# A minibinder against a Rhodovibrio universal stress protein

The surface covered by the binder combined the edge of a β-sheet at the target's C-terminus, a helix near its N-terminus, and a histidine-bearing helix with the loop leading into it. The target was a universal stress protein from Rhodovibrio, and the binder was a 91-residue miniprotein.

Target sequence: MFDKILVPIDTAHESSYKKALPLAAEEARHHGASLTVMTVIPDVEPVRADRIEPEDEQKRLDAILRDYGPTDMQVETVIERGDSVHKTIRAKAEQLGCDLIVMNSHHPELKDYVLGSNASQVVHHAKCSVFVVR

Starting binder: MSLVEKIHAYFDEMLKLLEKKDPEAMEKVKKLAKEGKLLLGLEIENGRVTFGAWELSDDPNEFDPIPFNLSAEIDDEDIEAVVFFRVPKKN

Co-folded model of the target and the binder:
Amino acid sequence: MFDKILVPIDTAHESSYKKALPLAAEEARHHGASLTVMTVIPDVEPVRADRIEPEDEQKRLDAILRDYGPTDMQVETVIERGDSVHKTIRAKAEQLGCDLIVMNSHHPELKDYVLGSNASQVVHHAKCSVFVVR
Amino acid sequence: MSLVEKIHAYFDEMLKLLEKKDPEAMEKVKKLAKEGKLLLGLEIENGRVTFGAWELSDDPNEFDPIPFNLSAEIDDEDIEAVVFFRVPKKN
Repeated sequence: MFDKILVPIDTAHESSYKKALPLAAEEARHHGASLTVMTVIPDVEPVRADRIEPEDEQKRLDAILRDYGPTDMQVETVIERGDSVHKTIRAKAEQLGCDLIVMNSHHPELKDYVLGSNASQVVHHAKCSVFVVR
Repeated sequence: MSLVEKIHAYFDEMLKLLEKKDPEAMEKVKKLAKEGKLLLGLEIENGRVTFGAWELSDDPNEFDPIPFNLSAEIDDEDIEAVVFFRVPKKN
């Protein structure tokens, strides 16, 4: 039975959330669990033109939740700046006490045993359950 | 039934079938689950569920499959999904 679910997504890529977010919401509903959606933004110097600001990322998250998020429960959001996506996901799951991570992988293949690099790193090193979806 | 509920039910059904058809493989699955090294997988496509299990190591590029072949026909031909489920060590 799961109590705290984390859904890491990449707001730049719809495939990272179009299936994972509805599935995580159903998991949360099925277990009566809390749901947190997180993004990891690059840890670049403040003066760089390509630096993503948390306020702008929050607007992207809000739009995604409007389109793909549940309407029958509260969804917490976390924006975390980090150099390594998979390490940042794992650290946040531990900090929040999450017992399930629901995430996407671009190329999961059962017969070829393929997971994307971030999903594979999370699967191998997380201390909680990990549910990877295509 | 929601898709999530179906996926959980398919994992349970495939584990029951594994125990019946290959008890030695099921014993390895149970051992890996206790050690927190178990990865399970389902592929659902064209009215068929295929099930796999792997031993995890510290190397994220290494997937050691438990040797078995297990699939089943299902009535819901519209489902298409690939799902992996990492089973952590229980505390």

All structures and binding changes described here were computed, and none was measured in the laboratory. In each round, a script made substitutions in the parent, the best design up to that point, and the variant was compared with it.

In the starting model, the binder's fifth strand paired with the target's edge strand through backbone hydrogen bonds, from binder V82, F84 and R86 to target R134, V132 and V130, respectively. The binder's first helix lay against target L23, E26 and E27, while its P60 and F63 met the region around target H124.

## The first helix and the paired strands

In round 1, introducing L3E and F51W left predicted binding steady, and the parent was kept. In the binder's first helix, L3 had packed against target L23, whereas the glutamate only grazed K19 and E26. Position 51, in the second strand, brushed target L110 with either ring. Both positions appeared peripheral, although a new hydrogen bond from the backbone of binder V4 to target E26 may have offset a loss.

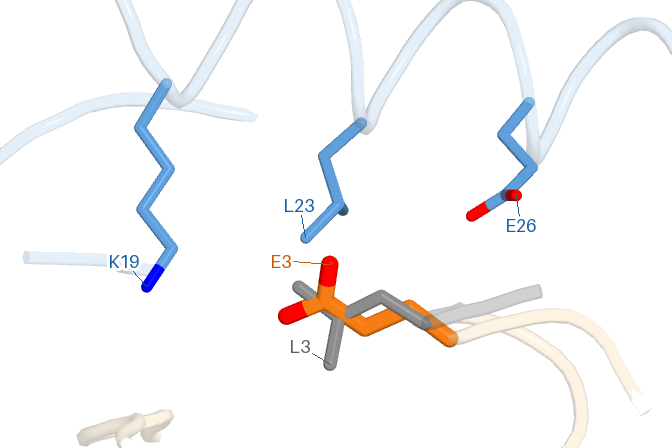
Binder substitution L3E near target K19, L23 and E26, with the old side chain in gray, the new one in orange and target residues in blue. In every panel, a dashed line is a polar contact in that particular model; the discussion ignores those that don't recur across predictions.

The round 2 variant, with F84I, F85W and P88E, was predicted to bind less strongly than the parent and was set aside. F84 had reached target P108, L110 and L115, but isoleucine retained only L115 and the backbone bond to V132. W85 still covered target F131 and hydrogen-bonded to S129 but lost F2, while E88, just beyond the strand, touched C128 without S129. Binder V82 also lost its pairing with target R134, suggesting a less secure joint between the sheets.

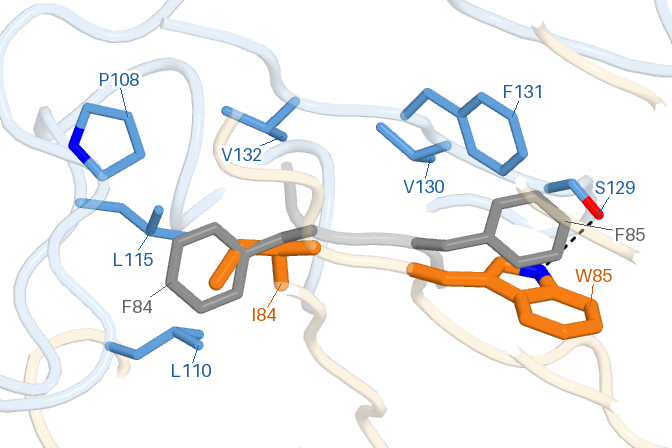
F84I and F85W beside target P108, L110, L115 and S129 to V132.

Round 3 combined E5A, L42E and F84L, and predicted affinity worsened, so the parent stood. Alanine in the first helix gave up most of E5's contact with target H30, and position 42, in the first strand, remained marginal to target L110. L84 kept target L115 and the V132 backbone bond but fell short of P108 and L110. Reduced packing at either 5 or 84 could have contributed.

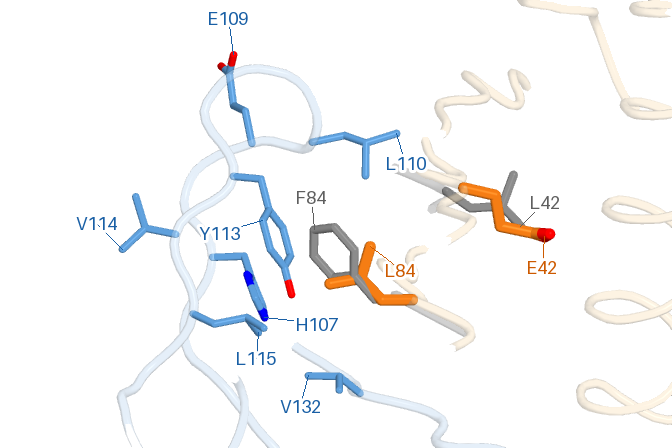
F84L and L42E with target L110, L115 and V132.

Relative to the parent, E43D, L56R and F84P in round 4 made a far poorer predicted binder, which could not be placed reliably and was discarded. Binder E43 had rested on target L110, and L56, in the second strand, on V123 and H124. Proline lacks the amide hydrogen used in strand pairing, making F84P a plausible cause, though shortening residue 43 or charging residue 56 may also have mattered.

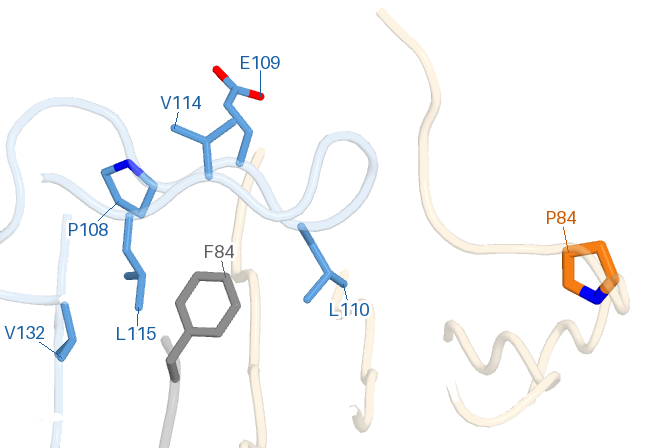
F84P laid onto the parent's pose, near target L110, L115 and V132.

Introducing E80S and F84S in round 5 gave much looser predicted binding and no dependable model of the complex, so neither was kept. Binder E80, in the loop before the fifth strand, had only skimmed target R134. Suspicion therefore fell on position 84, where a small polar serine would leave the target's nonpolar P108, L110 and L115 poorly covered.

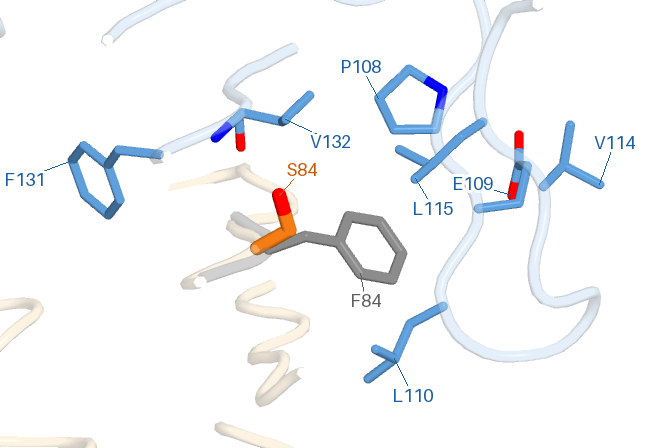
F84S laid onto the parent's pose, near target P108, L110 and L115.

The round 6 variant, carrying E43L, P60E and V83A, was predicted to bind far less strongly and was dropped, its position on the target unresolved. In the parent, E43 had touched target L110, V83 had packed on F131, and the loop residue P60 had lain against Q121 and H124, its backbone bonded to S120. Alanine would offer F131 less surface and glutamate could loosen the loop, but these effects could not be separated.

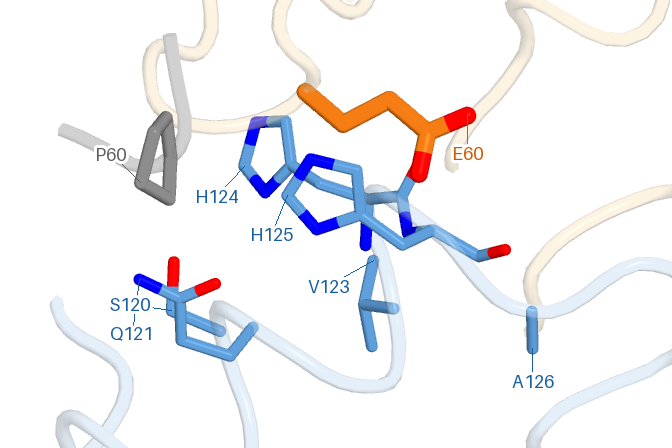
P60E laid onto the parent's pose, beside target S120, Q121, H124 and H125.

Round 7 paired A81L with F84M, and predicted affinity was maintained, leaving the parent in place. Binder A81 had hardly reached target R134, whereas leucine packed on V133. M84 held target L115 and the V132 backbone bond while losing P108 and L110, just as isoleucine and leucine had. That loss alone thus did not explain the earlier declines; methionine's flexibility or the added V133 contact may have compensated here.

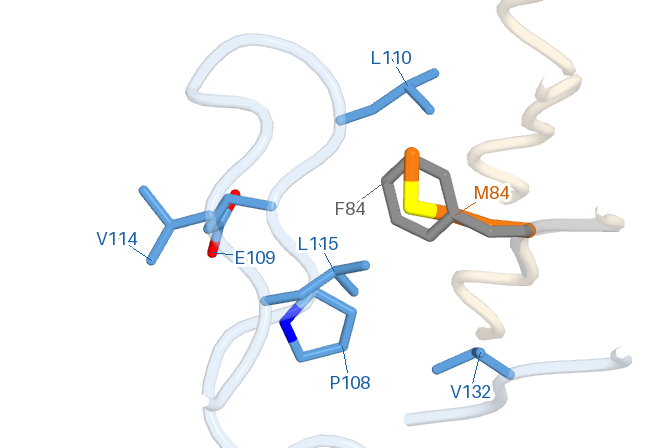
F84M among target P108, L110, L115 and V132.

With L39I and F85W, round 8 produced a predicted binder equivalent to the parent, which was retained. In the first strand, isoleucine preserved leucine's packing on target V123. W85 again stayed on target F131 and exchanged contact with F2 for a hydrogen bond to S129. Tryptophan thus seemed tolerable, pointing to the other substitutions as the likelier trouble in round 2.

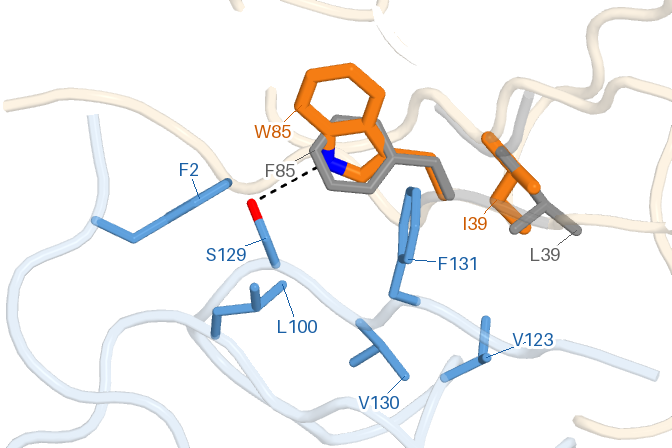
F85W and L39I with target F2, V123, S129 and F131.

## The surface around target V123 and H124

In round 9, introducing P60F, E80D and R86E loosened predicted binding greatly, and the variant, lacking a trustworthy pose, was discarded. Binder R86 had packed on target V123 and V130 and hydrogen-bonded to the V123 backbone. Glutamate cannot donate such a bond and would bring negative charge toward a carbonyl oxygen. A bulky ring replacing P60 against target H124 was another possible cause, while position 80 had been marginal.

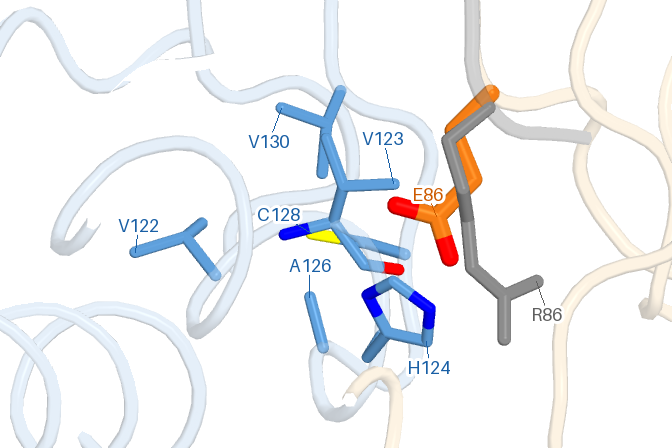
R86E laid onto the parent's pose, near target V123, A126 and V130.

The round 10 variant, with L56F, F63K and E80Y, was expected to bind much less strongly and was not kept; no convincing complex emerged. F63, in the binder's third strand, had packed on target Y113, L115 and H124, a site likely to suit a ring better than a charged lysine. Enlarging L56 against target V123 and H124 could also have caused crowding, whereas E80 had offered little contact to lose.

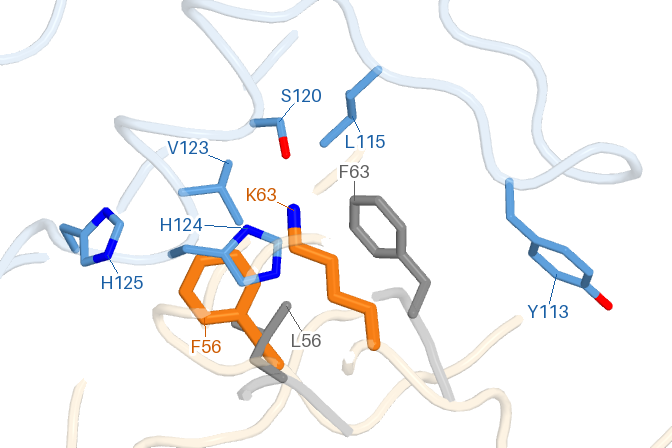
F63K and L56F laid onto the parent's pose, with target Y113, L115, V123 and H124.

Round 11 introduced P60D and V82E, and predicted affinity improved greatly, making this variant the parent. D60 kept proline's backbone bond to target S120 and added hydrogen bonds to H124 and H125. E82 gave up valine's contact with target P108 but preserved the pairing with R134 and formed a salt bridge to it. Binder F63 also gained packing on target S120 and V123. Both carboxylates had found complementary partners, though their separate contributions remained unknown.

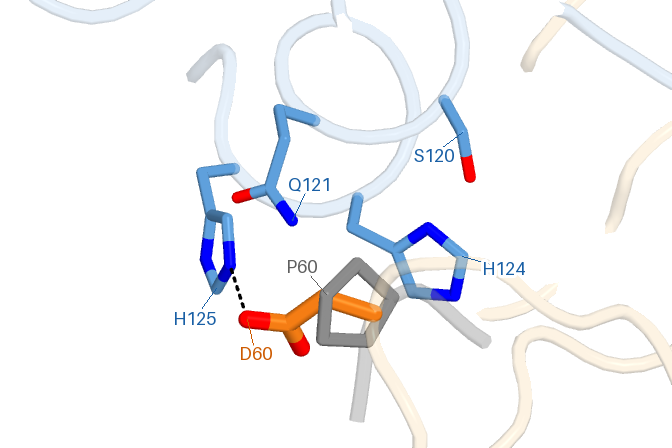
P60D beside target S120, Q121, H124 and H125.

Against this parent, L39H and R86V in round 12 made a far poorer predicted binder, with no reliable placement, and were dropped. R86 had by then been bonding to the backbones of target V123 and A126, which a short valine side chain could not do. L39 had only lightly touched target V114, L115 and V123, but histidine would have added polarity to that nonpolar patch.

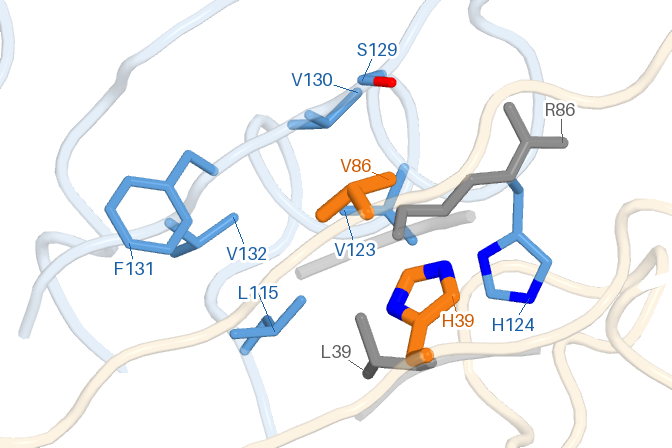
R86V and L39H laid onto the parent's pose, near target L115, V123 and V130.

## The first helix, the loop and the ends of the fifth strand

Introducing E5N, H8N and R86N in round 13 gave much looser predicted binding, and the parent stood. N5 hydrogen-bonded to target H31 instead of H30, while N8 lost histidine's bond and packing with E27. N86 bonded to the backbones of target V123 and V130, but lost the A126 bond, the V123 packing and the main-chain pairing with V130. Binder I7 also left target F131, suggesting that both helix and strand had loosened.

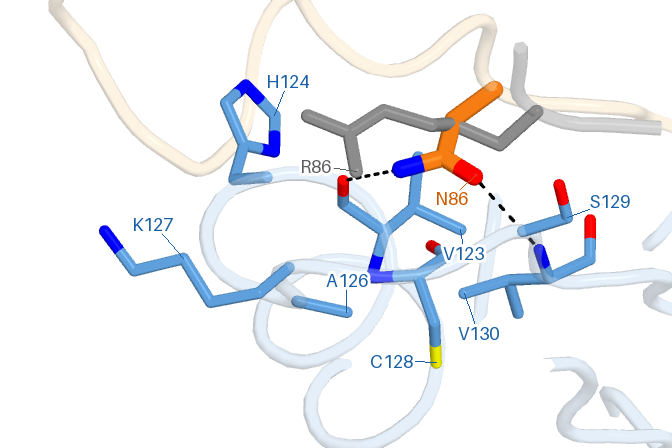
R86N with target V123, A126 and V130.

The round 14 variant, with V4M, N61D and E62K, was predicted to bind more strongly and became the parent. M4 retained valine's packing on target L23, E26 and E27, and its longer side chain also reached F131. In the loop, N61 had made only glancing contacts, whereas D61 hydrogen-bonded to target S117 and Q121. K62 preserved the backbone bond to target H124. The added packing and hydrogen bonds were the likeliest sources of the gain.

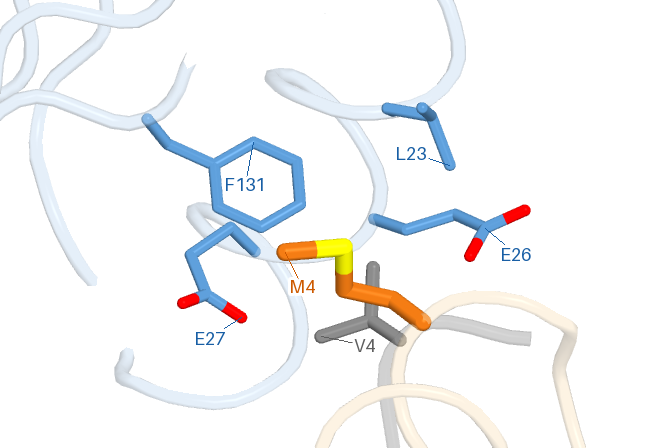
V4M with target L23, E26, E27 and F131.

Round 15 combined F63Q and E82L; predicted affinity worsened greatly, and neither was kept. F63 had covered target V114, L115, S120, V123 and H124, but glutamine packed only on Y113. L82 lost the salt bridge to target R134, settling on P108 and L110 and pairing with V132 instead. The binder shifted as a whole, consistent with the loss of both a hydrophobic anchor and a charge pair.

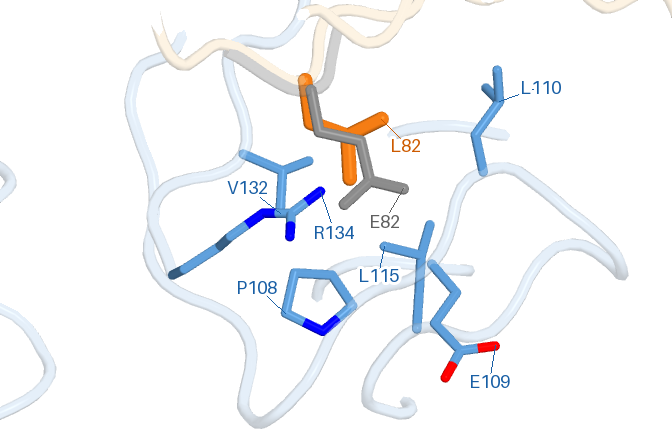
E82L near target P108, L110, V132 and R134, with the parent laid onto the new pose.

Relative to the parent, E5Y, F85L and R86W in round 16 made a much poorer predicted binder, which was discarded. Position 5 remained marginal, but L85 lost the ring's packing on target F131 and only grazed F2 and S129. W86 lay on target K127, without arginine's bonds to V123 and A126 or the pairing with V130. This end of the strand seemed to have come unseated, and binder D60 and D61 lost hydrogen bonds too.

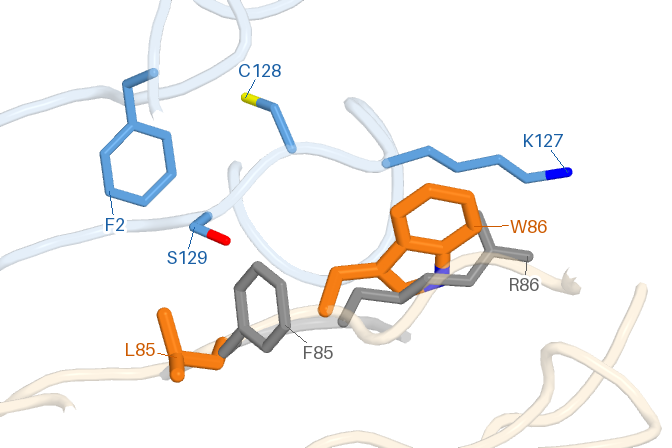
R86W and F85L near target F2, K127, C128 and S129, with the parent laid onto the new pose.

In round 17, introducing L3R, H8L and R86Y gave tighter predicted binding, and all three were carried forward. R3 still packed on target L23, and its backbone bonded to E26. L8 traded histidine's bond to target E27 for nonpolar packing on F131. Y86 lost arginine's side-chain bonds but packed on target V123, A126 and V130 and preserved the strand pairing. Arginine was therefore replaceable, apparently by a side chain that fitted the same site.

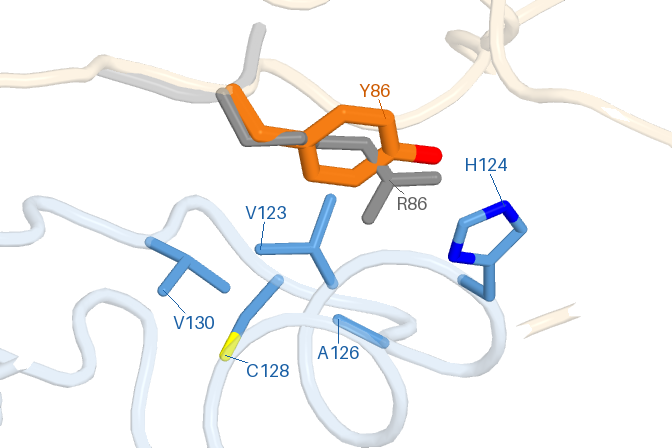
R86Y against target V123, A126 and V130.

The round 18 variant, with D60N, F63I and E82L, was predicted to bind less strongly than the new parent and was set aside. Neutral N60 held no lasting contact where aspartate had bonded to target S120, H124 and H125. I63 retained only target H124 from the ring's broad footprint. L82 kept the pairing with target R134 but lost the salt bridge. New packing around target P108 and L110 apparently did not compensate.

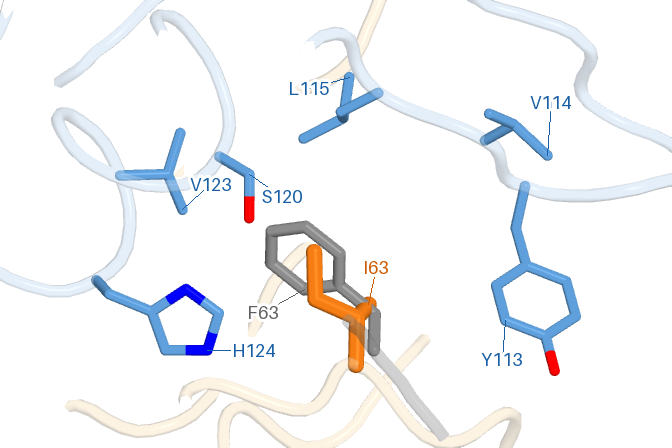
F63I among target V114, L115, S120, V123 and H124.

Round 19 introduced L39W, D60A and Y86R, and predicted affinity worsened greatly, leaving the parent unchanged. W39 packed on target V123 and V132 in place of L115, and A60 kept a backbone bond to H124 but lost those to S120 and H125. R86 recovered its bonds to target V123 and A126 at the cost of tyrosine's packing. Since arginine had served in earlier parents, the bulky tryptophan or the missing carboxylate probably contributed.

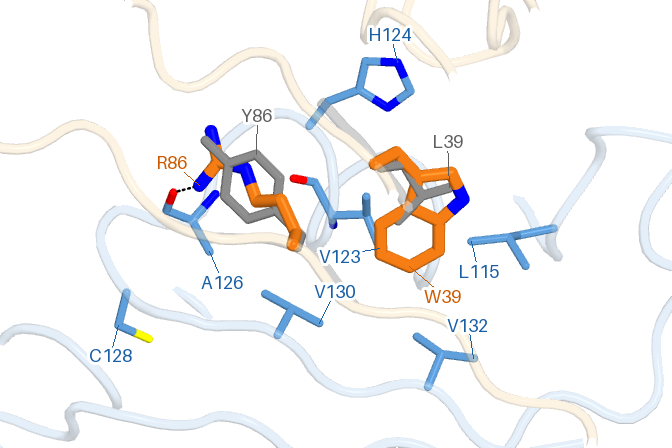
Y86R and L39W with target L115, V123, A126, V130 and V132.

## The interface as a whole

The best design came from round 17 and carried L3R, V4M, H8L, P60D, N61D, E62K, V82E and R86Y. It was predicted to bind far better than the starting design, with a confidently modelled interface.

Final binder: MSRMEKILAYFDEMLKLLEKKDPEAMEKVKKLAKEGKLLLGLEIENGRVTFGAWELSDDDDKFDPIPFNLSAEIDDEDIEAEVFFYVPKKN

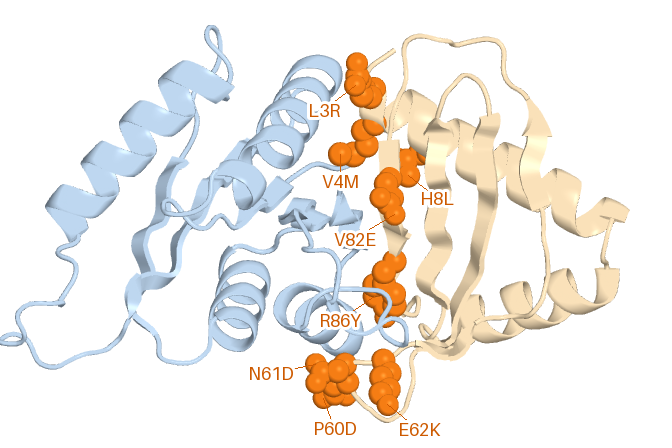
The final complex, with the target in pale blue, the binder in pale orange and side chains that differ from the start as orange spheres.

Because substitutions always came in groups, preferences at single positions remained inferences. The predictions favored a binder strand paired with target V130, V132 and R134. Along it, they favored glutamate at 82 for target R134, phenylalanine or possibly methionine at 84 for L115, and an aromatic ring at 85 for F131. At 86, tyrosine suited target V123, A126 and V130, with arginine a workable alternative.

Beyond the strand, they favored phenylalanine at binder position 63, spanning target L115, V123 and H124, and aspartates at 60 and 61, facing H125 and S117/Q121, respectively. In the first helix, methionine at 4 and leucine at 8 joined I7 in covering target F131.

The predictions disfavored variants with proline or serine at binder position 84, leucine at 82 or 85, non-aromatic residues at 63, and histidine or tryptophan at 39. The same held for glutamate, valine, asparagine or tryptophan at 86, and for replacing the aspartate at 60 with a neutral residue.